The target is a DUF1652 domain-containing protein from Pseudomonas.

Target sequence: MLSHLELRHLFESAFLPTECKCTVSSDRTISIQLINPRTRKVEVSRSAVPISGLTSSRAIANLVAELKEELRIWPIAHQDLRHNRR

Starting binder sequence: NELEKEFEKIRKQNITPEEREQLFALRLVLMGIADGDDDKDFLRWIIKQIMENFPDNKEFQEFLEKLEKKIQ

The predicted pose of the binder on its target:
Amino acid sequence: MLSHLELRHLFESAFLPTECKCTVSSDRTISIQLINPRTRKVEVSRSAVPISGLTSSRAIANLVAELKEELRIWPIAHQDLRHNRR
Amino acid sequence: NELEKEFEKIRKQNITPEEREQLFALRLVLMGIADGDDDKDFLRWIIKQIMENFPDNKEFQEFLEKLEKKIQ
Repeated sequence: MLSHLELRHLFESAFLPTECKCTVSSDRTISIQLINPRTRKVEVSRSAVPISGLTSSRAIANLVAELKEELRIWPIAHQDLRHNRR
Repeated sequence: NELEKEFEKIRKQNITPEEREQLFALRLVLMGIADGDDDKDFLRWIIKQIMENFPDNKEFQEFLEKLEKKIQ
């Protein structure tokens, strides 16, 4: 089982260059925020994720994959439309 | 710790977005080995995916083979 510090470091490194703020709460949950480095806005947020559900490599990989898909769908698609060229 | 030293050598290489994803996957494998994670088939599958992405890096292939042995 990962410590709270190890779990936080894992998530904070998983999304670079996108900033990830991971906060561990006393009720044994984590909150994850993915922050756009240009705008400084929170693009994806998950709160109150139980640490008891993040005890395996598969569970962690699944959550990271989910968050990456949410990030790709939202901000990248809007940037492509803004660079309207031939 | 020989595994940690070899991981640091891999981290020093230039990193494309694809390689960055593989470093995260590799970190998951190292965590699973250290914690004694019972999802060994998943860890093996991750290793195979990484091996396919770095076919020409013999040092990296040897490192991945060492990790595979640790899982078994």

Every structure and outcome here comes from computational prediction, and no affinity has been measured.

## Round 1: positions 8 and 20

With leucine in place of Glu8 and histidine in place of Arg20, the binder is predicted to hold the target more strongly than the starting design. Position 8, in the first helix, makes no lasting target contact either way. In the second helix, His20 rests against target Leu16, as arginine did. A compact ring may suit this nonpolar loop residue better than a long, charged chain, but the mutations' effects cannot be separated. This variant becomes the parent.

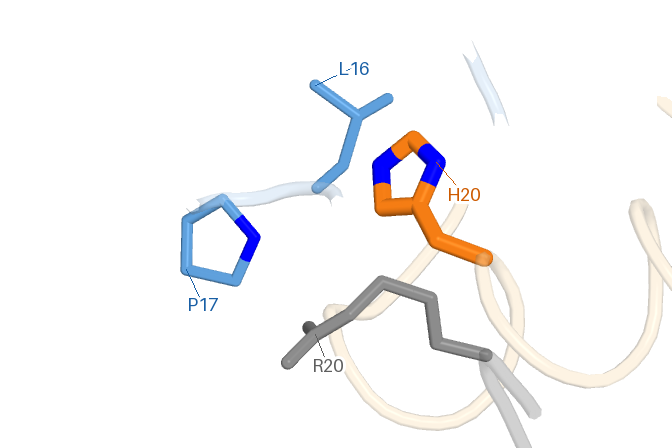
Histidine in place of Arg20 near target Leu16 and Pro17, with the old side chain gray, the new one orange and target residues blue. In every panel, a dashed line is a polar contact in that particular model; the text goes by what most predictions agree on, which may be fewer bonds.

## Round 2: position 28

Our model estimates that valine in place of Leu28 diminishes binding. From the second helix, leucine reaches target Ser57, Ile60 and Ala61. Valine keeps only Ser57, with which it makes a backbone hydrogen bond, and is probably too short to cover the nonpolar patch beyond. Leu28 stays.

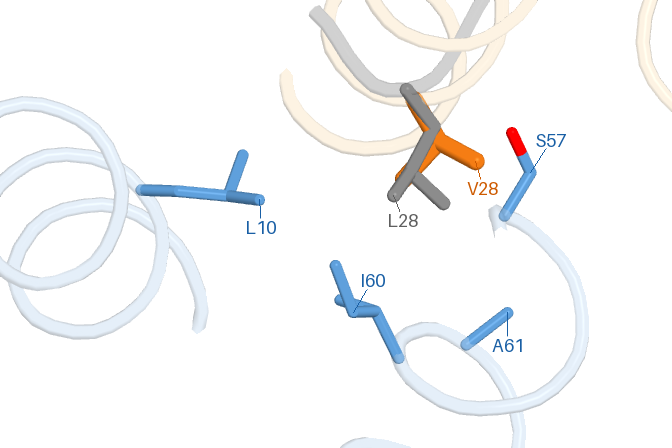
Valine in place of Leu28, with target Leu10, Ser57, Ile60 and Ala61.

## Round 3: positions 4 and 39

Carrying lysine in place of Glu4 and asparagine in place of Asp39, the binder is expected to attach far less firmly, and no reliable complex emerges. In the parent, Glu4 in the first helix has no persistent partner, while Asp39, in a loop, forms a salt bridge with target Arg58. Losing that charge pairing is a plausible cause, though Lys4 may contribute. Both mutations are dropped.

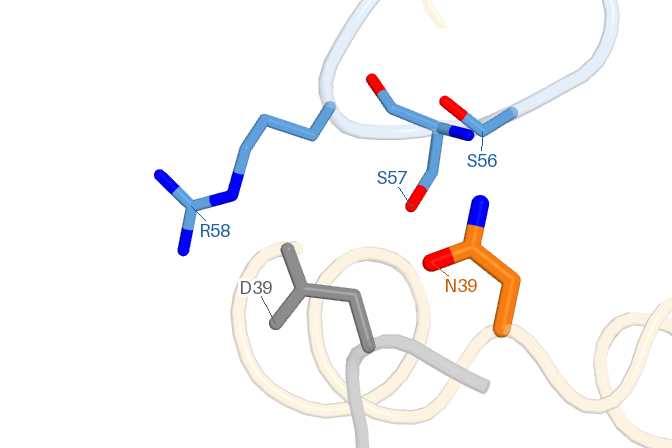
Asparagine in place of Asp39, overlaid on the parent's pose, with target Ser56, Ser57 and Arg58.

## Round 4: positions 35 and 39

The variant with glutamate in place of Asp35 and glutamine in place of Asp39 seems, in the prediction, to bind far less strongly than the parent. Its placement is uncertain. Asp35, in the second helix, touches target Met1 and hydrogen-bonds to its backbone, a fit that a longer chain could disturb. Gln39 again removes the charge facing target Arg58, a suggestive link with round 3. The parent stands.

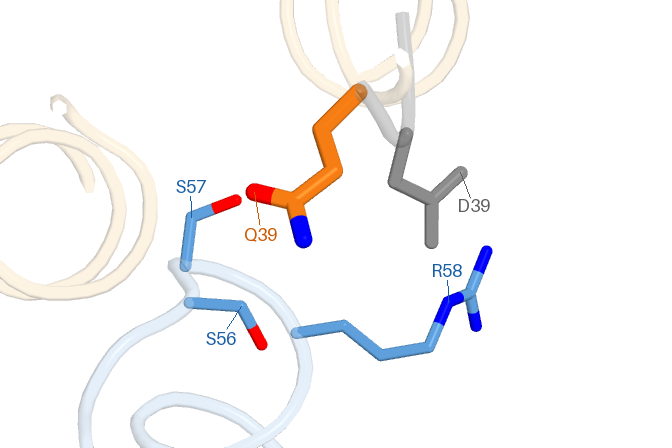
Glutamine in place of Asp39, overlaid on the parent's pose, with target Ser56, Ser57 and Arg58.

## Round 5: position 35

Our model estimates that asparagine in place of Asp35 leaves binding about unchanged. The hydrogen bond to target Met1 disappears, and asparagine only grazes Met1 and Leu2. Aspartate's charge and hydrogen bond apparently add little here. The parent keeps Asp35.

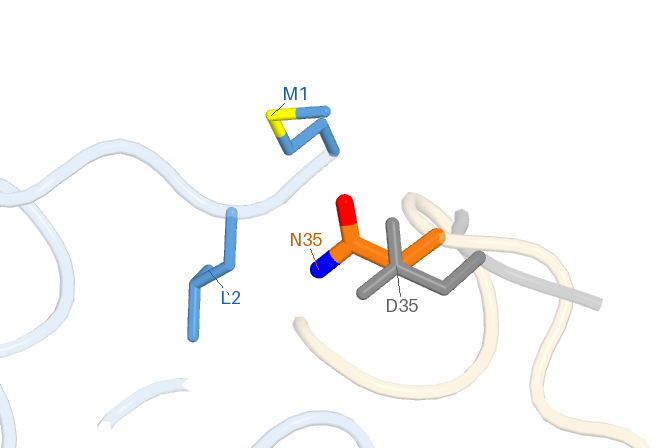
Asparagine in place of Asp35, with target Met1 and Leu2.

## Round 6: positions 31 and 42

Carrying leucine in place of Met31 and glutamate in place of Phe42, the binder is predicted to attach far less firmly, with no dependable docking position. In the parent, Met31 in the second helix lies against the target, and Phe42 in the third covers target Ser57, Arg58 and Ala61. Leucine preserves nonpolar character, whereas glutamate swaps a broad ring for a charge that is costly to bury, making it the likelier culprit. Neither is kept.

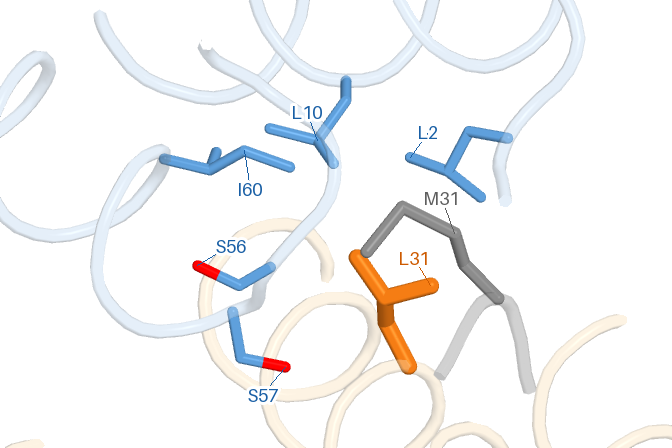
Leucine in place of Met31, with target Leu2, Leu10, Ser56, Ser57 and Ile60.

## Round 7: position 21

The variant with tryptophan in place of Glu21 appears to bind less strongly than the parent, as modelled. Glutamate in the second helix forms a salt bridge with target Lys68, and tryptophan finds no lasting partner. Binder Phe24 gains contact with target Ile60, but binder Asp35 no longer nestles against Met1, and binder Asp37 loses its Ser56 contact and a hydrogen bond to Ser57. These losses probably outweigh the gain. Glu21 stays.

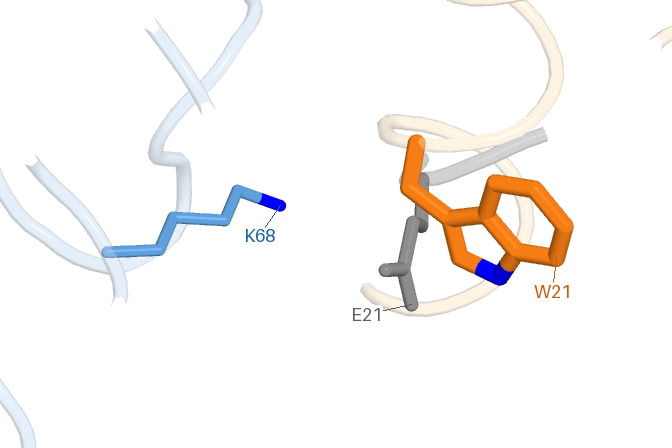
Tryptophan in place of Glu21, with target Lys68.

## Round 8: positions 28 and 42

Our model estimates that serine in place of Leu28 and arginine in place of Phe42 greatly diminish binding. It cannot place the binder with confidence. Both original side chains cover the target around Ser57 and Ala61. Serine is small and polar, and arginine would bring positive charge near target Arg58, so either could be responsible. The parent is unchanged.

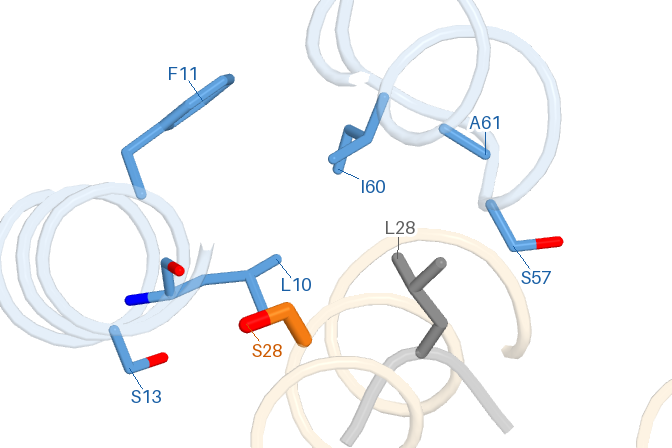
Serine in place of Leu28, overlaid on the parent's pose, with target Leu10, Phe11, Ser13, Ser57, Ile60 and Ala61.

## Round 9: position 35

Carrying histidine in place of Asp35, the binder is expected to attach more firmly. Histidine preserves the contact and backbone hydrogen bond with target Met1, reaches Leu2, and adds a hydrogen bond to Glu6. Its ring can both lie against nonpolar side chains and donate a hydrogen bond to an acid. Since asparagine changed little, the gain probably comes from these new contacts more than from removing a charge. His35 joins the parent.

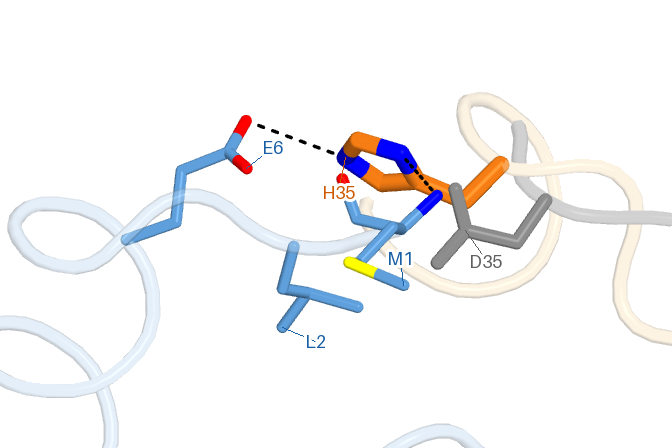
Histidine in place of Asp35, with target Met1, Leu2 and Glu6.

## Round 10: position 11

By prediction, the variant with alanine in place of Arg11 binds about as strongly as the parent. Neither side chain at this first-helix position engages the target consistently, which fits the neutral result. Arg11 is retained.

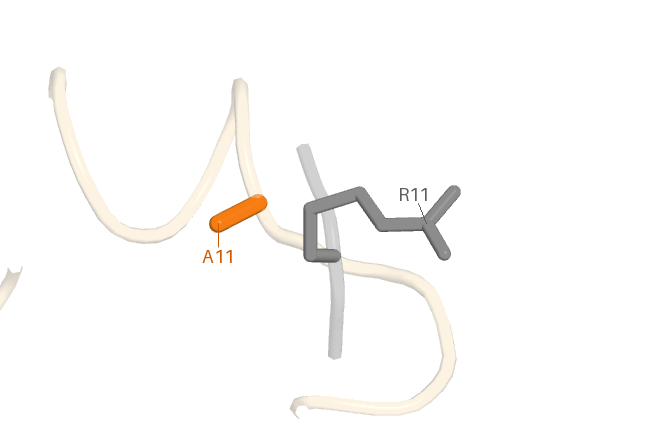
Alanine in place of Arg11, with no target residue close enough to draw.

## Round 11: positions 42 and 43

Our model estimates that leucine in place of Phe42 and asparagine in place of Leu43 sharply diminish binding. No trustworthy complex is found. Leucine is nonpolar but lacks the flat ring that spans target Ser57, Arg58 and Ala61. Leu43 only brushes target Ser57, though a polar replacement could unsettle the binder's third helix. Both mutations are discarded.

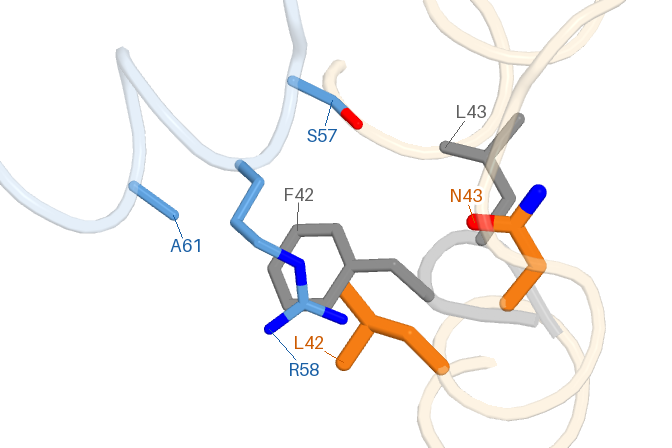
Leucine in place of Phe42 and asparagine in place of Leu43, with target Ser57, Arg58 and Ala61.

## Round 12: positions 8 and 31

Carrying glutamate in place of Leu8 and leucine in place of Met31, the binder is predicted to attach more firmly. Position 8 regains its starting residue and remains out of contact. Leu31 meets target Leu2, Glu6 and Leu10, as methionine does in the parent. Binder His35 settles against target Glu6, while binder Leu28 loses Ala61 and its backbone hydrogen bond to Ser57. These shifts do not clearly explain the gain, but tolerance of Leu31 points further toward Glu42 as the problem in round 6. Both mutations carry forward.

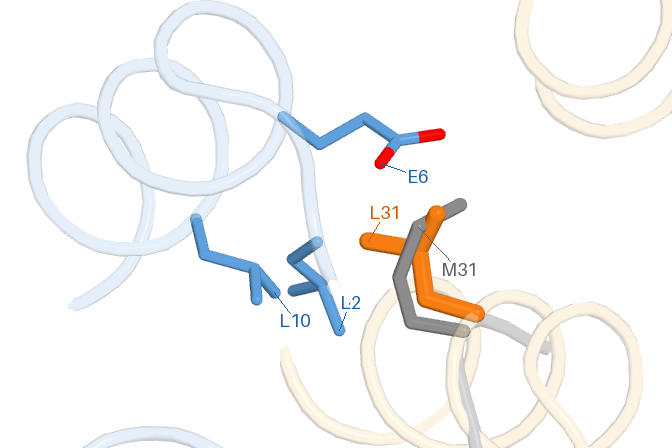
Leucine in place of Met31, with target Leu2, Glu6 and Leu10.

## Round 13: positions 27 and 63

The variant with leucine in place of Arg27 and leucine in place of Phe63 seems to bind far less strongly than the parent in the model, which leaves its position unresolved. Arg27 stretches from the second helix across target His9 and Leu10, a reach leucine may lack. Phe63, in the fourth helix, has no regular target contact but could support the binder's fold. The parent keeps both residues.

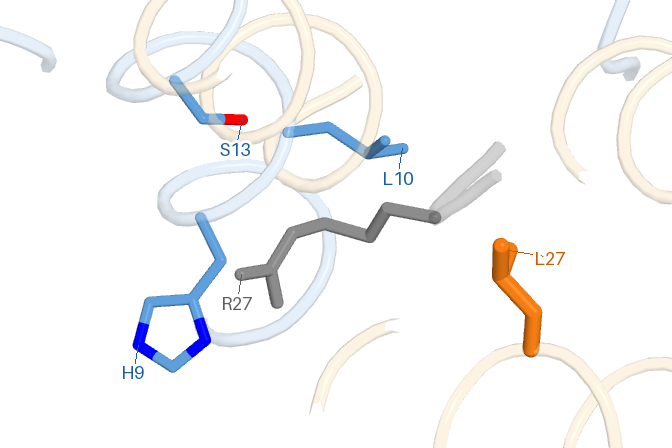
Leucine in place of Arg27, overlaid on the parent's pose, with target His9, Leu10 and Ser13.

## Round 14: position 20

Our model estimates that glutamine in place of His20 diminishes binding. Both touch target Leu16, while binder Leu28 trades target Leu10 for Ala61. A ring may sit better on this loop than a flexible chain, consistent with round 1, although the contacts do not settle it. His20 stays.

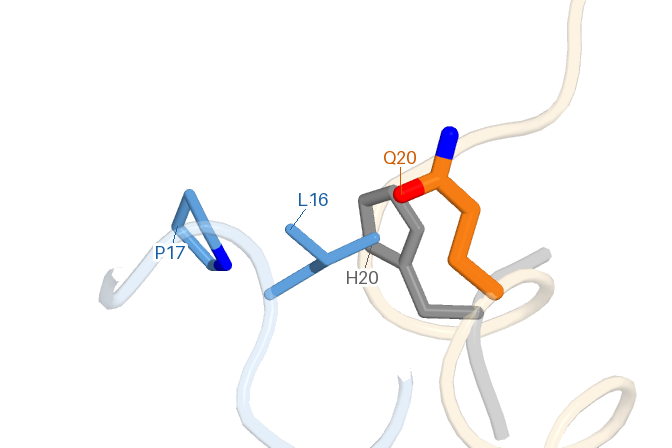
Glutamine in place of His20, with target Leu16 and Pro17.

## Round 15: positions 31 and 37

Carrying glutamine in place of Leu31 and phenylalanine in place of Asp37, the binder is expected to attach far less firmly, and it has no convincing bound arrangement. Glutamine would put a polar group beside target Leu2 and Leu10. Asp37, in the loop, touches target Ser56 and hydrogen-bonds to both the backbone and side chain of Ser57, which a phenyl ring cannot do. Either mismatch could account for the result, and neither mutation is kept.

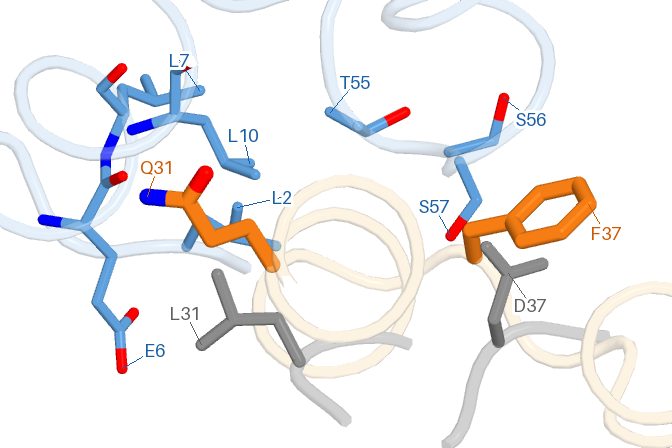
Glutamine in place of Leu31 and phenylalanine in place of Asp37, overlaid on the parent's pose, with target Leu2, Glu6, Leu7, Leu10, Thr55, Ser56 and Ser57.

## Round 16: positions 28 and 43

The variant with methionine in place of Leu28 and tyrosine in place of Leu43 is computed to bind far less strongly than the parent, with no well-defined complex. Leu28 fits against target Leu10, Ser57 and Ile60, where flexible methionine may sit less snugly. Bulky tyrosine may crowd a position that otherwise just skims target Ser57. Both leucines stay.

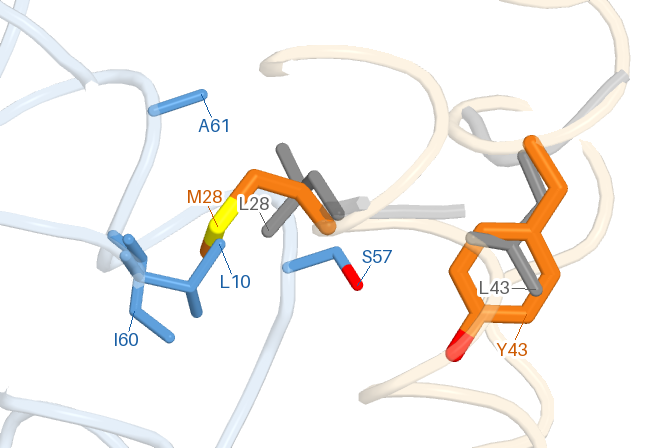
Methionine in place of Leu28 and tyrosine in place of Leu43, overlaid on the parent's pose, with target Leu10, Ser57, Ile60 and Ala61.

## Round 17: positions 40 and 48

Our model estimates that tyrosine in place of Lys40 and arginine in place of Lys48 boost binding. Neither third-helix position holds a target contact before or after, so the contacts offer no explanation. Both mutations are kept.

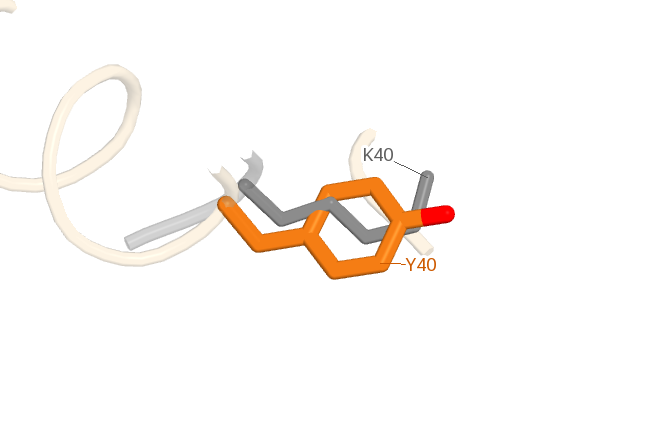
Tyrosine in place of Lys40, with no target residue close enough to draw.

## What the predictions favor

The round 17 variant is the best design, with a confidently modelled interface and far stronger predicted binding than the start. It differs from the start by His20, Leu31, His35, Tyr40 and Arg48.

Final binder sequence: NELEKEFEKIRKQNITPEEHEQLFALRLVLLGIAHGDDDYDFLRWIIRQIMENFPDNKEFQEFLEKLEKKIQ

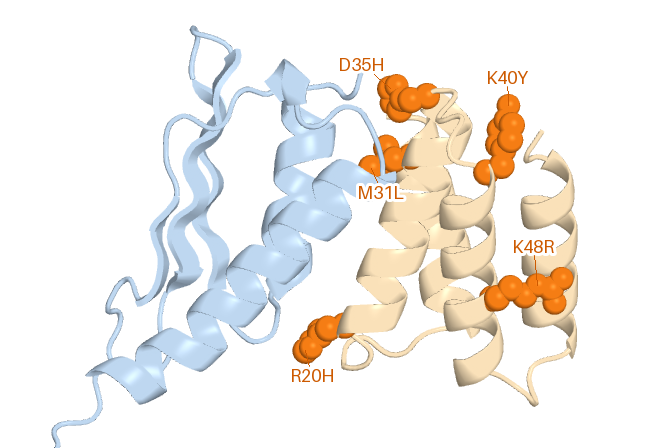
The final complex, with the target pale blue, the binder pale orange and side chains that differ from the start as orange spheres.

The predictions favor a nonpolar center on the binder's second helix. Binder Phe24, never mutated, covers target Leu10, Ala14 and Val64. Binder Leu28 reaches target Leu10, Ser57 and Ile60, and binder Leu31 meets target Glu6 and Leu10. Alongside them, the long chain of binder Arg27 crosses target His9 and Leu10, and the ring of binder Phe42 covers target Ser57, Arg58 and Ala61.

At the edges, they favor histidine at binder position 20, against target Leu16 and Pro17, and at 35, where it hydrogen-bonds to target Met1 and Glu6. The binder's loop keeps Asp37 for hydrogen bonds to target Ser57 and Asp39 for the salt bridge with target Arg58. Binder Glu4 also hydrogen-bonds to target His9 in the final model.

Single mutations argue against valine at binder position 28, tryptophan at 21 and glutamine at 20. The predictions also discourage neutralizing Asp39, replacing Asp37, Phe42, Leu43 or Arg27, and making position 28 or 31 polar, though that evidence comes from paired mutations and is less certain for each position.